# Substitutions in a minibinder against a RES domain-containing protein

The target was a RES domain-containing protein from Pseudomonadota.

Target sequence: MTLLAFHGTAASFDGFRMRPSGLHFGTFDQAVHAATMKLGRLPLREFSKLEPDLNGWRGRLLQCELQVHRILRVEDARTPSAWAALIRKHREHFDCLVYVNRYEGRQEADSFVVFDTNRVVVLNSDYTRSGIQPSD

Starting binder sequence: SIRRYYRKLKKLLKKLRKAFRKYKKNPTKENKKELYKVLIQIHKVMRQFYDSFYEFSGELDDNEFSKSEFYDLLQPIFFLIVEIAEYLA

In silico complex, binder last:
């Protein structure tokens, strides 16, 4: 099955890198929250110079297609180590975990966790530049 | 309080818009330095806010601060910072 979801980044994006805690996707608002939080967490020393290097600040909101078949609903694990443990427990039988994200976004909504980069297709990587409103 | 950070970020967004417009109209070294100064200020406040975010999570659930107002502010901040970074690259 194919799920449409968003991912927010705060640095130059040149491809997804898998982490033990998986790749996390959600609504447009959830992606905006994640992107702005990542921007705020970039090291302040890059701004200690008179002309800071902003190349690392070329974040994106990515619209993605998640190609998954076996989805398991779980509770929000809250921490990267807890997510990694859930993934290790379930990855043999499932391709994706889904949970209700109660913290990011205007409204509670499902977020998705994927643990194989081959299941993610980037459809649009240029939302902030084009001014295109997300459909759906 | 989370509302104090909201007010700080809102003021800084206005300053950032003004500094960027001024630099685009007249791209002097002075206007570029001012634009960078505002970027540094907004980053510092964002860092402080997100470092404290977990302390505020219970307050958001108590309806003291509208989530809609917060996301109405976050979205244009993100878009503008990325736009400025691309313009200066």

All structures and outcomes described here were computational predictions, and no binding was tested experimentally.

## Binder helix 2 and the far end of helix 3

The first variant combined I40L and S57A in binder helix 2, where I40 had rested against target F47 and S57 against target Y103. It scored below the starting design, which remained the incumbent. No reliable binding pose emerged, so the loss could not be traced to either the reshaped aliphatic side chain or the missing hydroxyl.

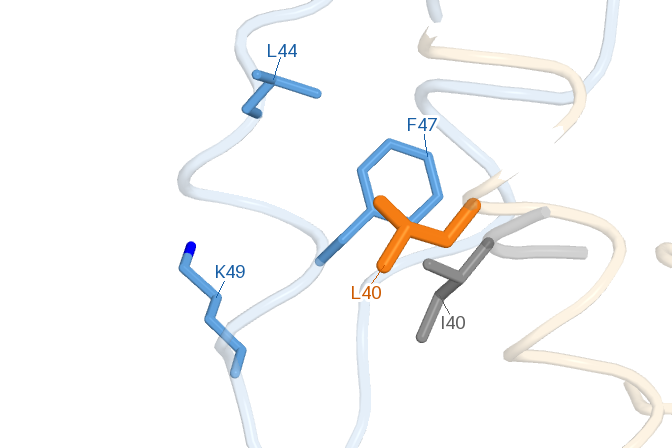
Binder I40L near target L44, F47 and K49, with the old side chain gray, the new one orange and target residues blue. The close-ups each come from a single predicted structure, whose polar contacts are dashed; the description keeps to bonds found in a majority of the models.

H43V in helix 2 was paired with A85W in helix 3. H43 had touched target G40, L44 and W57 and hydrogen-bonded to the L42 backbone, while A85 had touched W57. The variant scored level with the incumbent and was not kept. Valine retained G40 and L44, and tryptophan spread across target L42, F47, L54 and W57, bonding to the W57 backbone. Its added surface may have offset the contacts that histidine gave up.

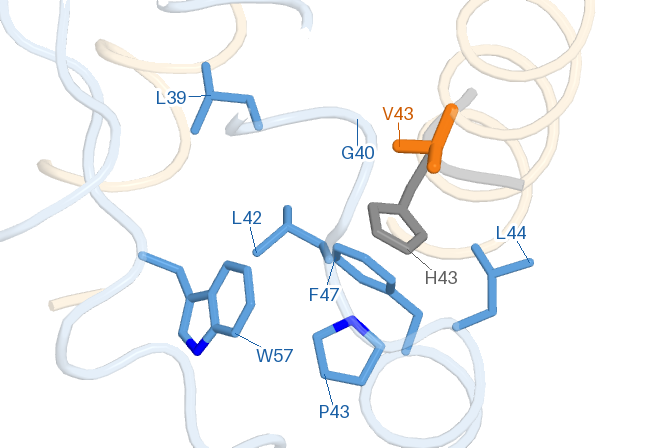
Binder H43V beside target G40, L42, L44 and W57.

K32E reversed a helix 2 charge that had grazed target E51, and A85H replaced the alanine against target W57. The pair scored below the incumbent. The binder could not be placed with confidence; repulsion from E51 and a polar ring beside W57 were both possible causes.

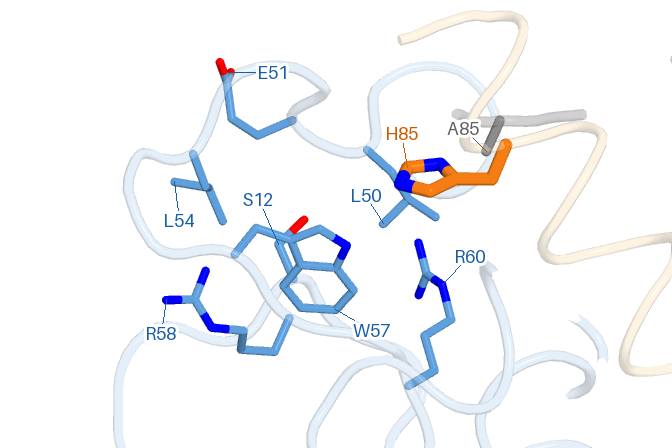
Binder A85H near target L54, W57 and R58.

K33F and M46Q altered a helix 2 lysine that had brushed target L50 and a methionine lying on target T36 and L39. This variant also scored below the incumbent. Its pose was uncertain, although an amide may have suited that surface less well than the nonpolar methionine.

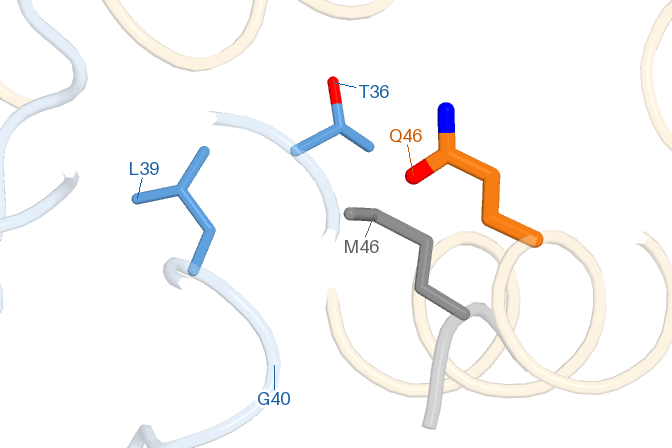
Binder M46Q with target T36, L39 and G40.

## The target loop around Y103 and R106

In binder helix 3, K67R and Q75K replaced residues that had contacted target R106 and F28, respectively. The variant scored above the incumbent, and both substitutions were carried forward. R67 lay along target R102, Y103, G105 and Q107, hydrogen-bonded to the N101 and R102 backbone, and formed a salt bridge with E108. K75 settled against target V32. Arginine's broad array of hydrogen-bond donors plausibly suited the exposed loop backbone, though its contribution was not isolated.

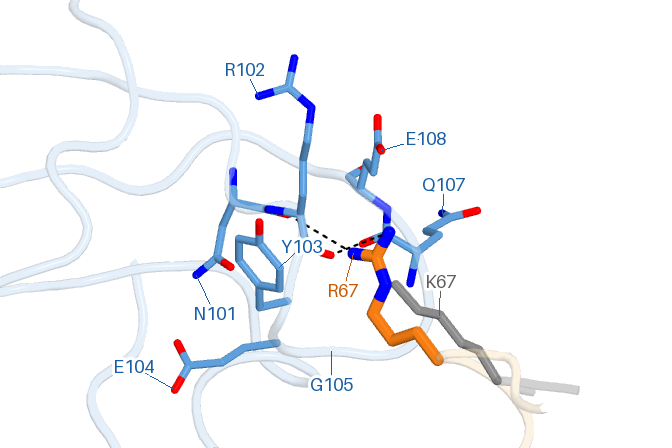
Binder K67R along the target loop from N101 to E108.

Y36A and Y71W changed two binder tyrosines. Y36, in helix 2, had covered target E51, P52 and L54. Y71, in helix 3, had hydrogen-bonded to target D29 and nestled among V32, H33, G105 and R106. The result scored far below the incumbent. No dependable pose was found, perhaps because one site lost its ring while the other lost its hydroxyl and grew bulkier.

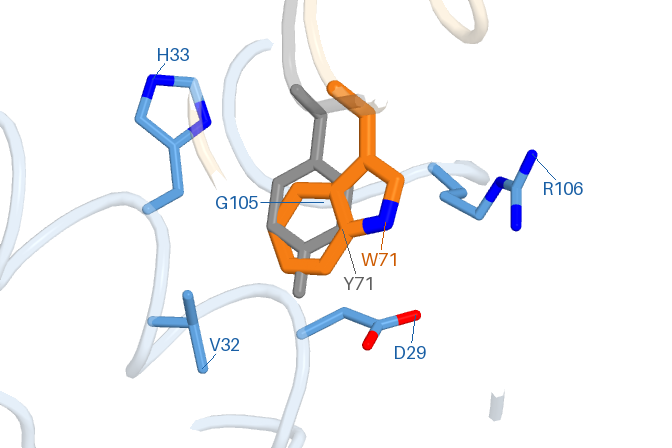
Binder Y71W among target D29, V32, H33, G105 and R106.

F53I and D61R changed helix 2 residues that had no persistent target contact in the incumbent. Together they scored above it and were retained. I53 only skimmed target M37, whereas R61 reached target R102 and Y103; binder R67 meanwhile loosened its hold on Q107 and E108. The long arginine may have helped by extending the interface along the loop, but F53I could also have contributed.

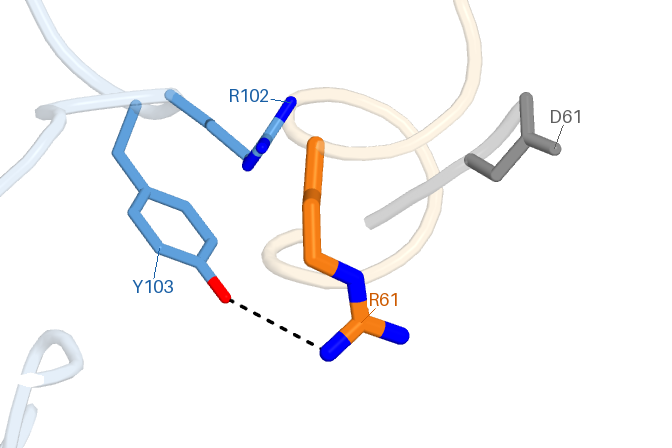
Binder D61R beside target R102 and Y103, with the old binder superimposed on the new pose.

I40D and S68D introduced aspartates where the binder had met target F47 and R106, respectively. The variant scored far below the incumbent. It yielded no trustworthy pose. Although D68 might have complemented R106, a carboxylate against the F47 ring was probably costly.

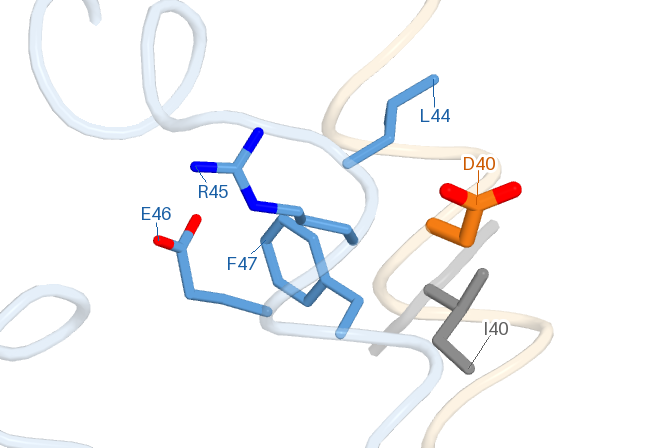
Binder I40D near target L44, E46 and F47.

## The target helix from F28 to R41 and the edge at P52

K32Y replaced a lysine then lacking stable contacts, and F79L replaced a helix 3 ring set against target F28, V32 and T128. This pair scored far below the incumbent. Y32 gained target E51 and P52, but L79 kept only a marginal touch on T128. Leucine was probably too small to span the patch that phenylalanine had covered.

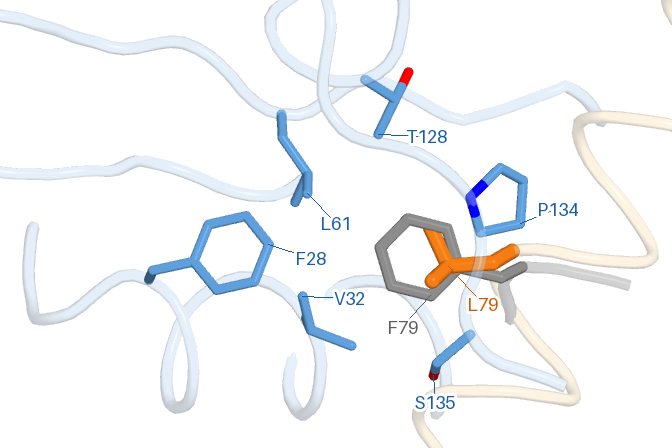
Binder F79L with target F28, V32, L61 and T128.

Y71S removed the ring between target H33 and R106, along with its bond to D29, while E86S shortened a helix 3 glutamate that had grazed target R129. The variant scored far below the incumbent. S71 contacted R106 alone, and S86 brushed target R58. Serine's hydroxyl no longer reached D29, and the emptied tyrosine site seemed the likelier cause.

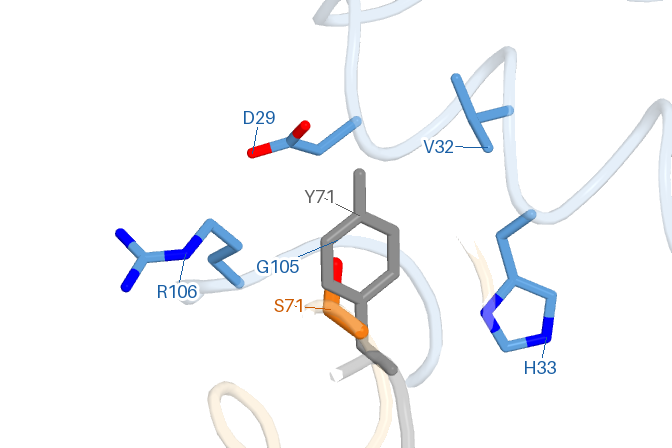
Binder Y71S amid target D29, V32, H33, G105 and R106.

M46H was combined with V82L in helix 3. The methionine had by then lain on target T36 and M37, and the valine on target T128. The combination scored below the incumbent. H46 kept T36 but exchanged M37 for G40, L82 turned to target R58, and binder F78 lost T36. A rigid, polar ring may have fitted less well than methionine, or the larger leucine may have disturbed its neighbour.

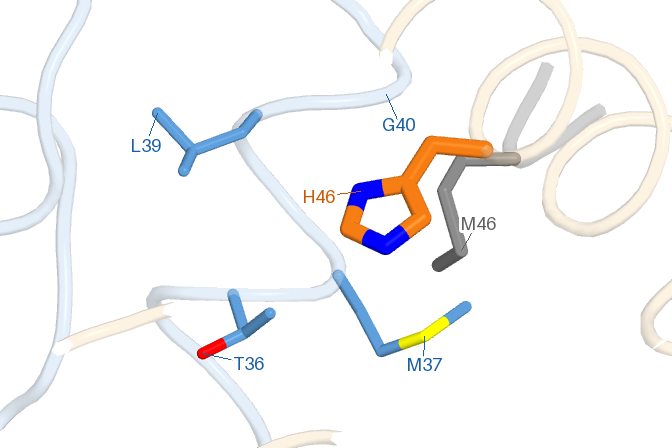
Binder M46H facing target T36, M37, L39 and G40.

Y36E and R47L came next. Binder Y36 had covered target F47, P52 and L54 and bonded to the P52 backbone, while binder R47, also in helix 2, had lain over target G40. The variant scored far below the incumbent. E36 merely brushed target S48, and L47 hardly reached G40. Glutamate was presumably a poor replacement for a ring on this largely nonpolar edge.

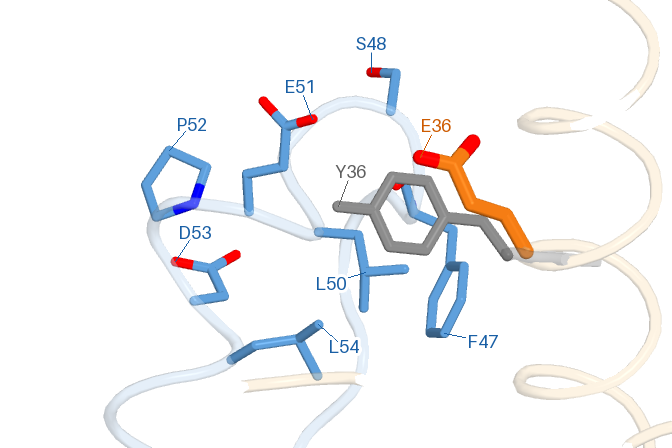
Binder Y36E near target F47, S48, P52 and L54.

Y71W was tried again, now with Y54W at a helix 2 position in faint contact with target R78. Y71 still occupied its site beside target D29. The pair scored far below the incumbent. W54 remained marginal, while W71 kept target H33 and G105 and bonded to the Y103 backbone but lost D29, V32 and R106. Taken with the serine variant, this suggested a site matched to both the size and the hydroxyl of tyrosine.

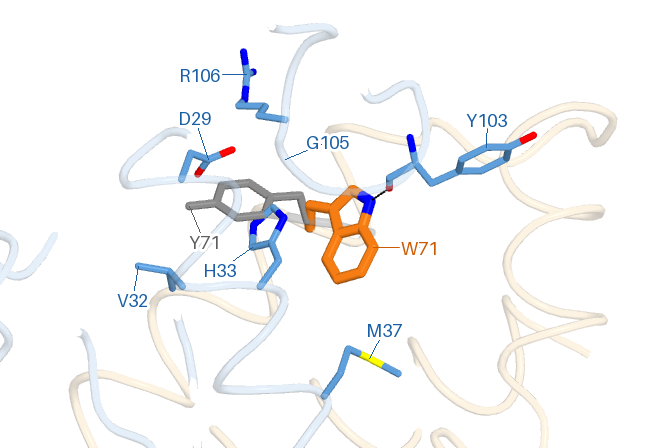
Binder Y71W with target D29, H33, Y103, G105 and R106.

Y36R and R47K revisited the tyrosine on target F47, P52 and L54 and the arginine over target G40. They scored below the incumbent. R36 only grazed target S48, K47 only grazed G40, and binder I40 lost target F47. Neither charge at position 36 had reproduced the tyrosine's contacts, pointing to a need for its ring, although position 47 had changed both times.

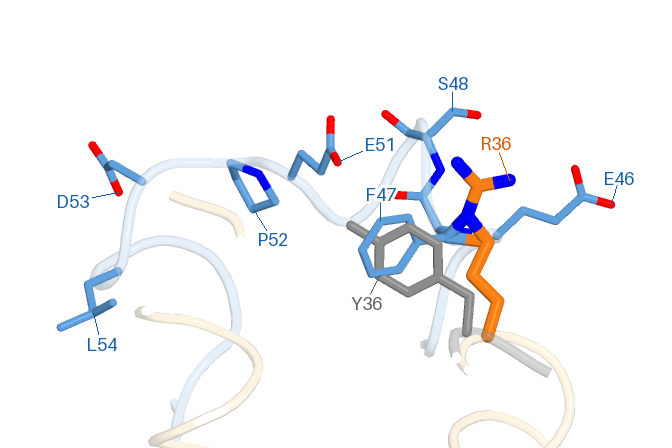
Binder Y36R near target F47, S48, P52 and L54.

M46K and L74Y altered the methionine on target T36 and M37 and a helix 3 leucine on target H33, T36 and M37. The variant scored far below the incumbent. K46 made only glancing contact with target T36 and L39, Y74 kept just T36, and binder S57, R61 and R67 lost contacts with the target's R102–Y103 segment. Charge and bulk at this central site may have displaced the binder.

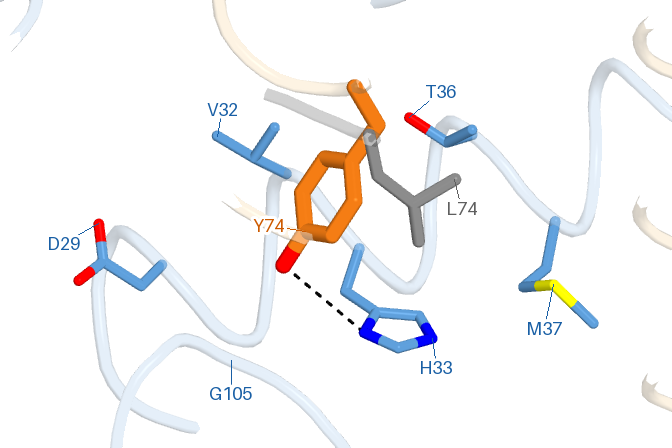
Binder L74Y against target V32, H33, T36 and M37.

## The target surface from F47 to L61

H43V returned, this time with E86D. H43 had contacted target L42 and L44 and bonded to the L42 backbone, and E86 had lightly touched target R129. The variant scored above the incumbent and replaced it. V43 met target F47, which binder Y36 released, and D86 lay loosely near target N55 and R58. Binder R47, F70 and I84 gained target L44, M37 and L54, respectively. A compact nonpolar residue may have let the helices settle closer, but H43V had brought no gain alongside A85W, so it could not be credited alone.

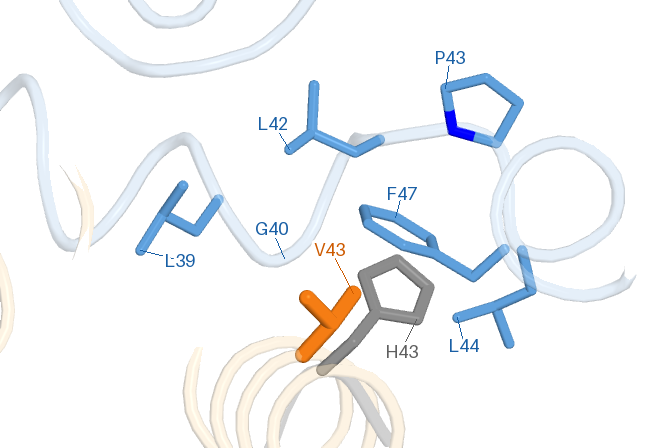
Binder H43V near target L42, L44 and F47.

K8R changed a helix 1 residue away from the interface, and Y36L changed the tyrosine now resting on target P52. The pair scored below the incumbent. R8 stayed clear of the target and L36 still touched P52, so the contacts offered little explanation. Leucine may simply have covered proline less well than an aromatic ring.

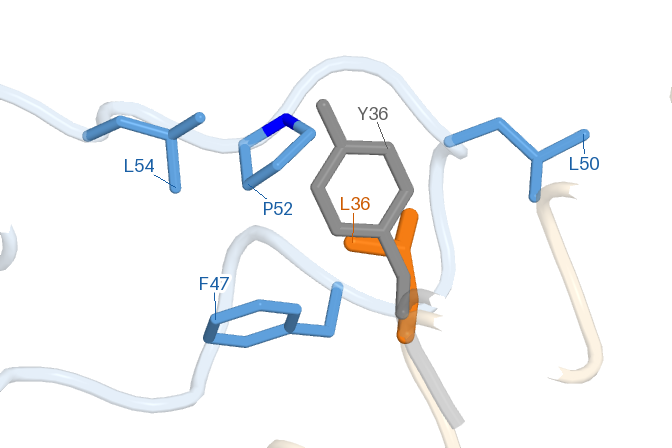
Binder Y36L with target F47, L50, P52 and L54.

R61I replaced the arginine on target R102 and Y103, and F78N replaced a helix 3 ring enclosed by target V32, A35, G59, L61 and T128. This variant scored far below the incumbent. I61 made no lasting contact, and N78 touched only target T36, through a hydrogen bond and packing. That bond probably could not compensate for a vacated hydrophobic pocket and the lost loop contacts.

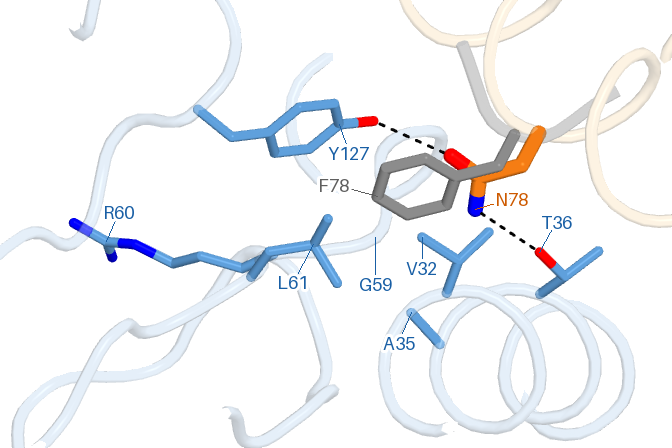
Binder F78N among target V32, A35, T36, G59 and L61.

L74A shortened the leucine on target H33 and T36, while A85V enlarged the alanine against target L54, N55 and R58. The result scored far below the incumbent. A74 kept T36, adding a backbone hydrogen bond, but lost H33; V85 exchanged N55 for target W57. Since even tryptophan had been accommodated at position 85 in an earlier background, lost packing at 74 seemed the likelier cause.

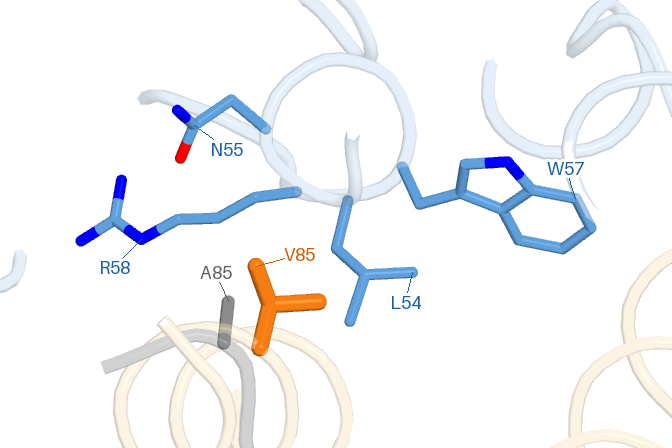
Binder A85V beside target L54, N55, W57 and R58.

## The preferred interface

The best design carried H43V, F53I, D61R, K67R, Q75K and E86D. It scored far above the starting design, and its interface was predicted with confidence.

Final binder sequence: SIRRYYRKLKKLLKKLRKAFRKYKKNPTKENKKELYKVLIQIVKVMRQFYDSIYEFSGELRDNEFSRSEFYDLLKPIFFLIVEIADYLA

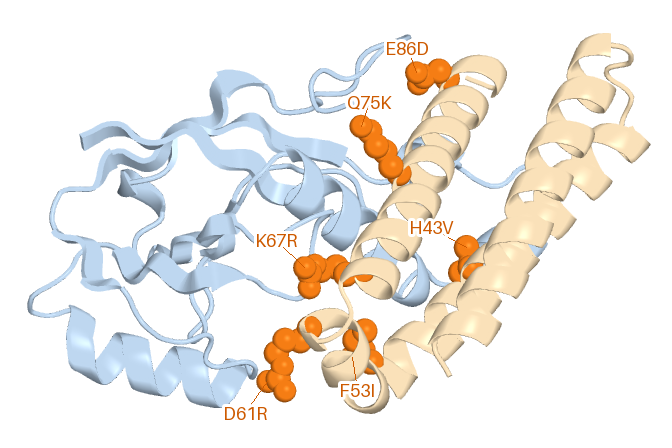
The final complex, with the target pale blue, the binder pale orange and side chains that differ from the start shown as orange spheres.

Because substitutions were always made in pairs, preferences at single positions remained inferences. The predictions favored an aromatic core on binder helix 3: tyrosine at 71, bonding to target D29 beside H33 and R106; phenylalanine at 78, in the pocket lined by target V32, A35 and L61; and phenylalanine at 79, over target F28 and T128. Medium-sized nonpolar residues, binder M46 and L74, suited the target helix around T36.

On helix 2, the predictions favored tyrosine at 36 against target P52, isoleucine at 40 and valine at 43 against target F47, and arginine at 47 over target G40. Arginines at binder positions 61 and 67 suited the target's R102–Y103 loop, while binder D72 paired with target R106.

The predictions argued against shrinking the core aromatics, replacing Y71 with tryptophan, moving away from leucine's size at 74, or placing polar or charged side chains at 40 and 46. Every variant that replaced Y36 also fared worse, whether the new residue was small, aliphatic or charged.